The starting design is an 82-residue helical minibinder against an esterase from Acidiplasma.

Target sequence: MPGRIEKAMNLASNLKALNELFSADKVFSYLGLEITKVEEGHCEMSMPYSERITRAGMVLNGGMMMAAADFIGGLTAMTVNNGSDQVTQELKINFLNPMHRGPFRLVSDVIKAGHKSVVIEIKLYDADGTMGIIGLGTWYIIHDRIIKKD

Starting design: RRFTREAFRRLRYRFPGFDDLVEELEELAEEIIEEAKERGEDIDKVESFLSLIVFGAFFVGNEEALKIAIRYLKELLEALKR

Structure prediction before any mutation:
């Protein structure tokens, strides 16, 4: 009984804490991102429709979709990163359909977690379930950069 | 996988001049792990979440992120002790 209640509180507190923590990041906040699931090798986020991230025709701006993809891919890489830091090495996006009906859902999955690199697949859907992008990216894992002689 | 002092050394490099706050966060993380063990919580899950918070604070890289991390670890520790 107490363990179940505490576990439920911890799960809710964990997502709330992560979202508040990342709200201090200006890119995360500008896009209006919200983390909706975090698991080892799998993350999900929502992004609202807003005029500041759209282009002519009232659809999501391609560059804003790429920024959102890079962000969730980075978060997903963090869940399997055994090093000290990481950088985006590659990110390729295919834009499949115009995105005009929010909220939008980002889904990110690790394809391969290697020692030096993590390969991640990213998808974005509109509120109707239409897939707007499919992306494939590589995050480079840094293992010995920060620990300098003290 | 166990939470290590190396993660907090990286934070100190990221947040020069805020050693007191980083030390407070490290102490909270250690206390949370100890309390979770006493309560029979899933230690791997707790450590994974702590790693994400610490790495997230490192990533965001401003004082507000560090203060937010401390506040939530204090709340988590209090909830575990109850």
């Amino acid at each position: 009984m107490p363990g179940r209640i505490e576990k439920a509180m911890n799960l809710a507190s964990n997502l709330k804490a992560l979202n508040e923590l990342f709200s201090a990041d200006k890119v995360f906040s500008y896009l209006g991102l919200e983390i909706t699931k975090v698991e080892e090798g799998h993350c999900e986020m929502s992004m609202p429709y807003s005029e500041r991230i759209t282009r002519a025709g009232m659809v999501l701006n391609g560059g804003m979709m790429m920024a959102a993809a890079d962000f969730i891919g980075g978060l997903t890489a963090m869940t399997v990163n055994n090093g000290s830091d990481q950088v985006t090495q590659e990110l390729k996006i295919n834009f499949l359909n115009p995105m005009h009906r929010g909220p939008f859902r980002l889904v990110s999955d690790v394809i391969k977690a290697g020692h030096k690199s993590v390969v991640i697949e990213i998808k974005l859907y509109d509120a109707d379930g239409t897939m707007g992008i499919i992306g494939l990216g590589t995050w480079y894992i840094i293992h010995d950069r920060i620990i300098k002689k003290d | 996988r166990r939470f290590t002092r190396e993660a907090f050394r990286r934070l100190r490099y990221r947040f020069p001049g805020f050693d007191d706050l980083v030390e407070e966060l490290e102490e909270l993380a250690e206390e949370i792990i100890e309390e979770a063990k006493e309560r029979g919580e899933d230690i791997d899950k707790v450590e994974s979440f702590l790693s994400l918070i610490v790495f997230g604070a490192f990533f965001v890289g401003n004082e507000e992120a560090l203060k937010i991390a401390i506040r939530y670890l204090k709340e988590l520790l209090e909830a575990l002790k109850r």

The binder's third helix lays L52, I53, F55, F59 and V60 across a largely hydrophobic patch that includes target L18, L21, F22, F71 and M78. Its fourth helix runs beside target A17–A24, where binder R71 forms a salt bridge with target E20. All structures and binding effects here are model predictions, not experimental findings.

Below, residues belong to the binder unless marked as the target's.

## Variant 1

Neither D44 nor S48, in helix 3, has a steady target contact. What does D44Y+S48R do?

Prediction: It outperforms the start in silico and becomes the working design. Y44 hydrogen-bonds to target E40, and R48 to the backbone of target T79. Longer side chains probably bridge gaps, though either mutation could be responsible.

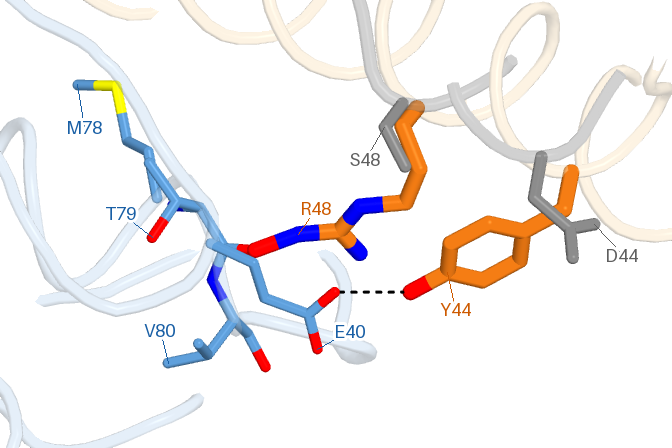
D44Y and S48R near target E40, M78, T79 and V80, with old side chains gray, new ones orange and target residues blue. Each close-up shows one of several predicted models, with close polar atoms joined by dashes; a bond that most other predictions lack is treated as absent in the text.

## Variant 2

Loop residue E41 rests on target I5, while Y72 touches target A17 and hydrogen-bonds to target E20. How does E41L+Y72E fare?

Prediction: The pair outperforms the working design and is carried forward. L41 makes no steady contact, but E72 and E75 both form salt bridges with target K16. These may offset E72's like-charge approach to target E20 and salt bridges lost elsewhere.

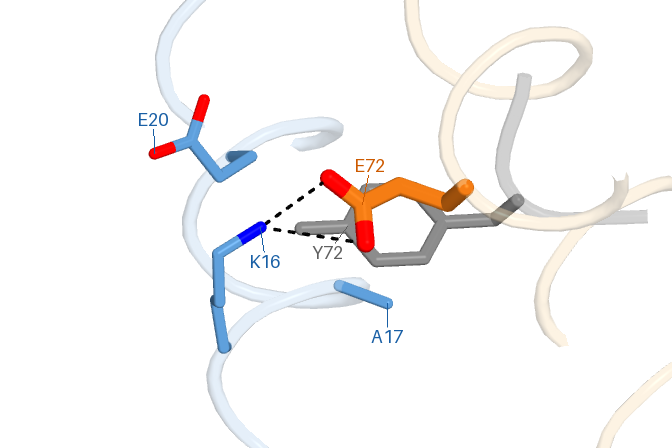
Y72E with target K16, A17 and E20.

## Variant 3

I53 now touches target A17, and I68 lies against target E20 and L21. What follows from I53F+I68V?

Prediction: This variant outperforms in silico, becoming the working design. F53 spans target N14, A17, L18 and L21, plausibly filling the hydrophobic surface better, while V68 keeps the old contacts. The binder also shifts, bringing R2 against target N82 and G83.

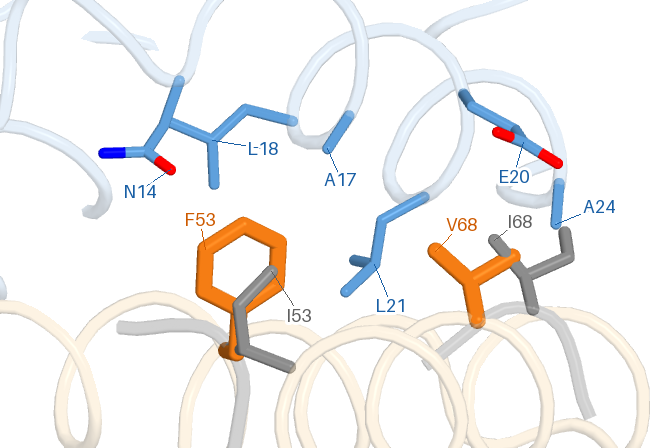
I53F and I68V with target N14, A17, L18, E20 and L21.

## Variant 4

The backbone of A7, in helix 1, hydrogen-bonds to target D144; F55 sits against target M78, N81 and S84. Does A7Q+F55Q help or hurt?

Prediction: It underperforms the working design. Q55 hydrogen-bonds to target M78 and N81, but Q7 only grazes target G83, and R2 loses contacts as the binder moves. The new bonds may not repay those losses.

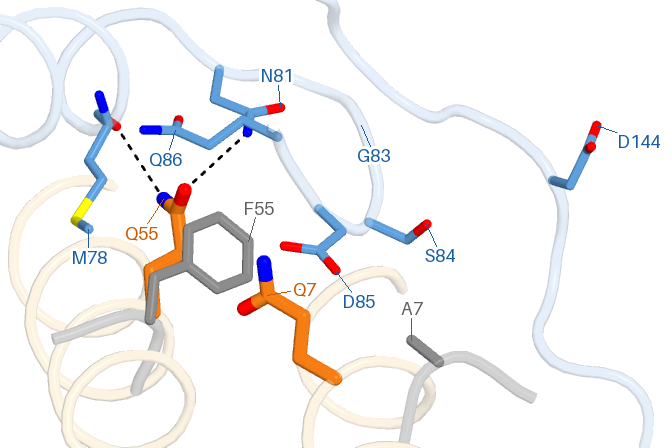
F55Q and A7Q with target M78, N81, G83, S84 and D144.

## Variant 5

F58, in helix 3, now has no steady contact. What if the same change at the D144-bonded A7 comes as A7Q+F58I?

Prediction: In silico, the variant underperforms. Neither new residue holds the target, and the binder shifts, possibly paying for lost bonds at positions 2 and 7.

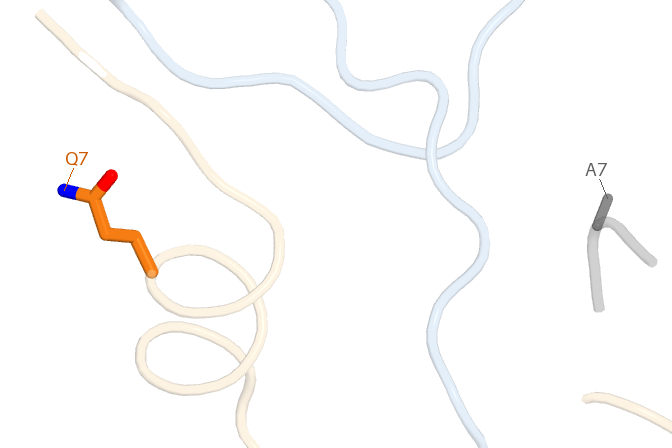
A7Q, with the old binder laid onto the new pose and no target residue close enough to draw.

## Variant 6

R9, near A7, also lacks a steady partner. How does A7Q+R9E compare?

Prediction: This pair underperforms too. E9 finds no partner, Q7 bonds to the backbone of target S84 instead of D144, and R2 loses its hold. A7Q is common to three setbacks, which implicates it without isolating it.

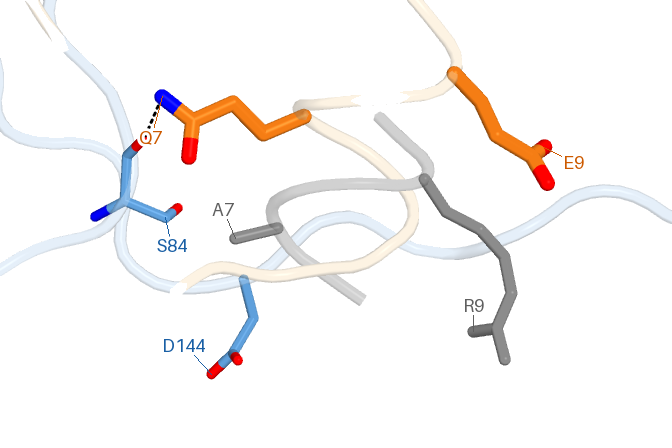
A7Q and R9E with target S84 and D144.

## Variant 7

E6 brushes target D144, R145 and I147, and R71 pairs with target E20. What comes of E6L+R71Y?

Prediction: The result underperforms the working design. L6 rests on target D144, while Y71 only skims target R4. Salt bridges vanish from positions 10, 14 and 71, suggesting that charge pairing matters here.

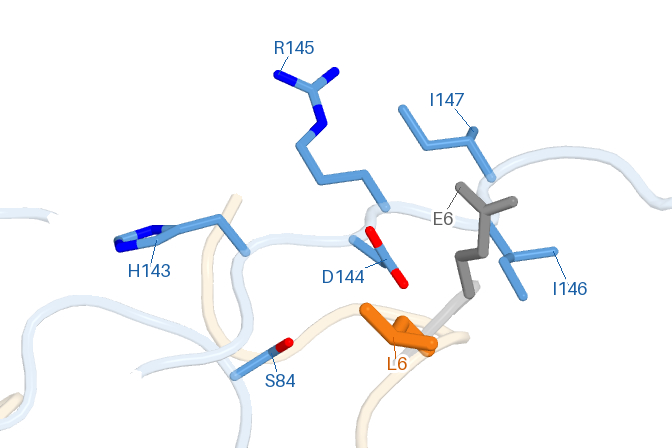
E6L with target S84, D144, R145 and I147.

## Variant 8

A65, in helix 4, nestles against target L21, while R71 holds target E20. What about A65E+R71L?

Prediction: It underperforms by a wide margin. The binder shifts, E65 meets target A24, and L71 has no steady contact. Adding an acid while removing a base probably suits the neighborhood of target E20 poorly.

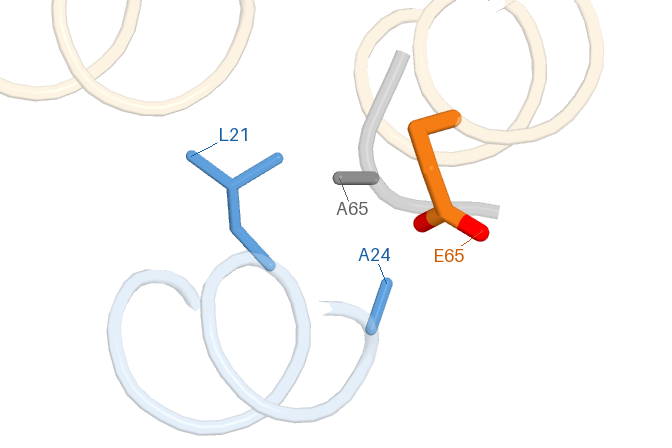
A65E with target L21 and A24.

## Variant 9

V68 contacts target E20 and L21, and E75 now forms a salt bridge with target R4. Where does V68L+E75N land?

Prediction: It underperforms in silico. L68 keeps the same partners, but N75 loses its partner and F53 leaves target L21. The missing charge pair or crowding by leucine could be responsible.

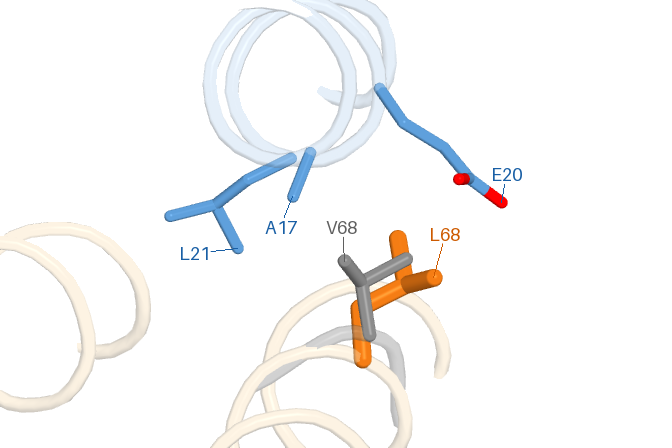
V68L with target A17, E20 and L21.

## Variant 10

G56, in helix 3, lies just within reach of target L21, F22 and M78; A65 touches target L21. What happens with G56D+A65Q?

Prediction: The variant underperforms severely, and no reliable bound arrangement emerges. With no contacts to inspect, one can only infer that a charge over the hydrophobic patch, or extra bulk at either site, is hard to accommodate.

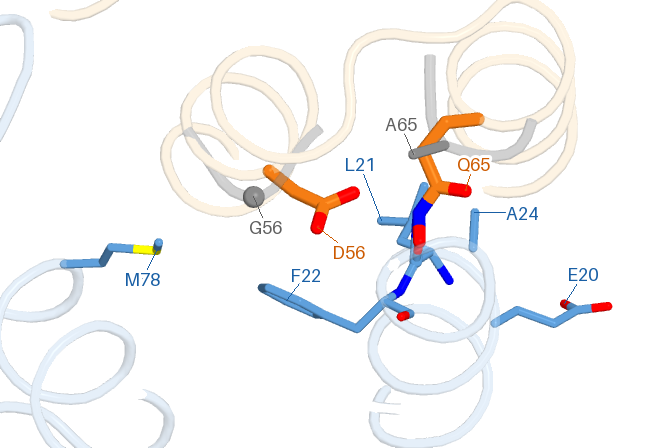
A65Q and G56D with target L21, F22 and M78.

## Variant 11

R2 hydrogen-bonds to the backbone of target N81 and G83, and A65 sits on target L21. How does R2H+A65F perform?

Prediction: It heavily underperforms the working design. H2 makes no steady contact, and although F65 reaches target L21 and A24, the binder shifts and R10 and R14 lose salt bridges. Three different enlargements of A65 have now accompanied large setbacks, hinting at limited room.

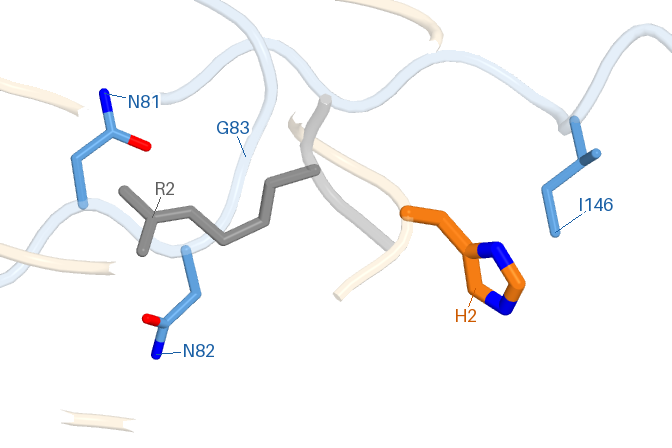
R2H with target N81, N82 and G83.

## Variant 12

E6 lightly touches the loop around target D144, while V60 rests on target F22, A24 and D25. What is the effect of E6S+V60N?

Prediction: In silico, it underperforms badly. S6 grazes target S84; N60 hydrogen-bonds to the backbone of target L21 and D25 but abandons F22. Polar bonds may be a poor substitute for that hydrophobic contact, and R2 lets go too.

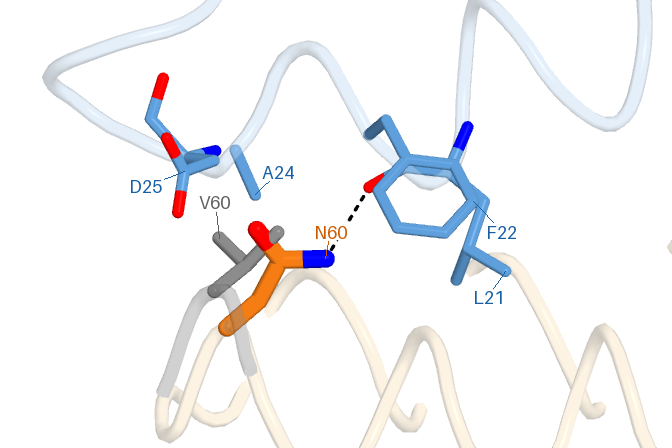
V60N with target L21, F22, A24 and D25.

## Variant 13

F53 covers target N14, A17, L18 and L21, while E72 now pairs with target R4 and touches target A17. What does F53N+E72A bring?

Prediction: The pair underperforms by far. N53 merely brushes target L21, and A72 target A17. Giving up an aromatic anchor and a salt bridge together is the likely cause.

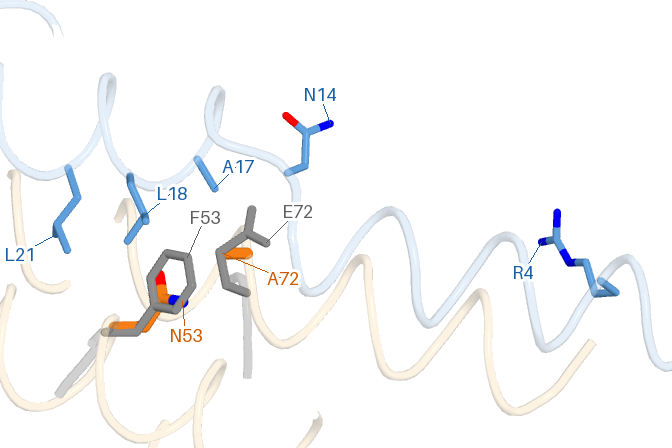
F53N and E72A with target R4, N14, A17, L18 and L21.

## Variant 14

R39, in helix 2, grazes target I5, and F55 contacts target M78, N81 and S84. How does R39K+F55L measure up?

Prediction: It roughly matches the working design, which stays unchanged. K39 has no steady contact, but L55 keeps all three partners, suggesting that this site does not require a ring.

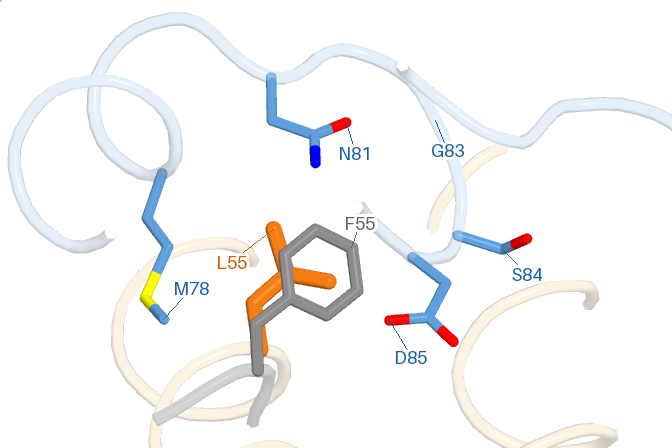
F55L with target M78, N81 and S84.

## Variant 15

K45 leans on target M9, and L52 sits among target L11, L18, M78 and T79. What results from K45E+L52K?

Prediction: This variant greatly underperforms in silico. The binder shifts, leaving E45 only faintly touching target M9, and K52 target L18. Lysine's charge is probably unwelcome in so hydrophobic a site.

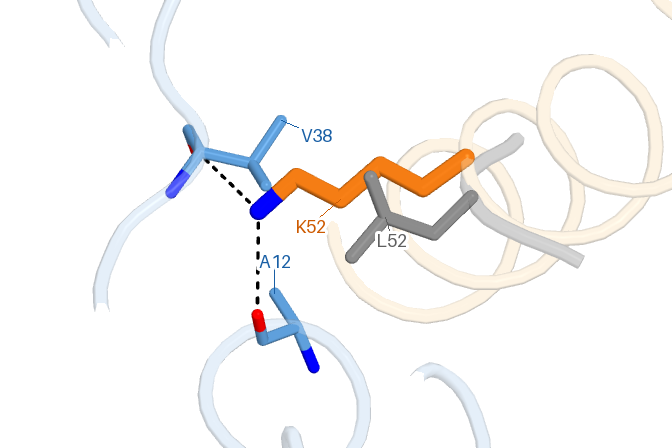
L52K with target A12 and V38, the old binder laid onto the new pose.

## Variant 16

A7 bonds through its backbone to target D144, and E64 touches target A24. What does A7N+E64A change?

Prediction: Performance is about level, and the working design is retained. N7 settles on target S84, and A64 just reaches target A24. R2 keeps its contacts, unlike in the A7Q variants, so the shorter asparagine may fit more easily.

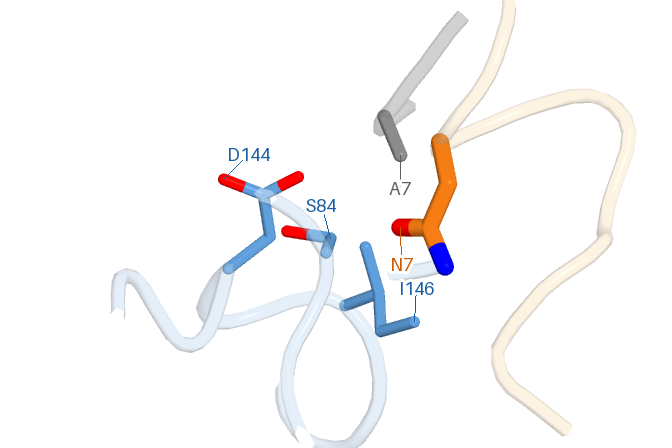
A7N with target S84, D144 and I146.

## Variant 17

V60 meets target F22, A24 and D25, and V68 meets target E20 and L21. How does V60M+V68F turn out?

Prediction: It underperforms sharply. M60 trades target A24 for L21, F68 adds target A17, and R2 loses contacts. The local packing does not explain the drop, though added bulk may disturb the overall fit.

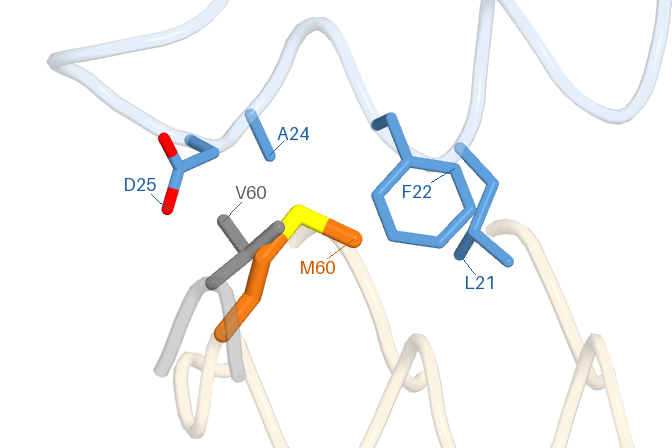
V60M with target L21, F22, A24 and D25.

## What this target favors

The best design is variant 3, carrying E41L+D44Y+S48R+I53F+I68V+Y72E, and it far outperforms the start in silico.

Final design: RRFTREAFRRLRYRFPGFDDLVEELEELAEEIIEEAKERGLDIYKVERFLSLFVFGAFFVGNEEALKVAIRELKELLEALKR

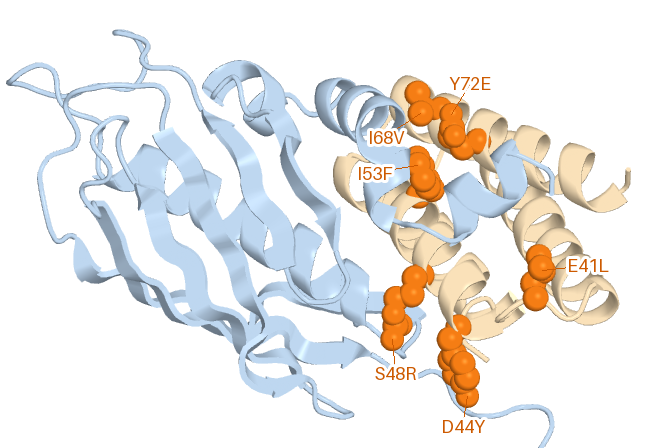
The final complex, with the target pale blue, the binder pale orange and side chains that differ from the start as orange spheres.

Because mutations came in pairs, single-position lessons are inferences. The predictions favor a hydrophobic helix 3 against target L18, L21, F22 and M78: leucine at 52, phenylalanine at 53 and 59, phenylalanine or leucine at 55, and valine at 60. They also favor keeping G56, A65 and V68 small.

Around this core, the predictions favor complementary charges and backbone hydrogen bonds. R71 pairs with target E20, E72 and E75 with target R4, and R10 and R14 with target D85, while R2 and R48 bond to backbone along target T79–G83. They disfavor polar or charged residues in the core, extra bulk near target L21, glutamine at 7, and changes that break the rim's salt bridges or dislodge R2.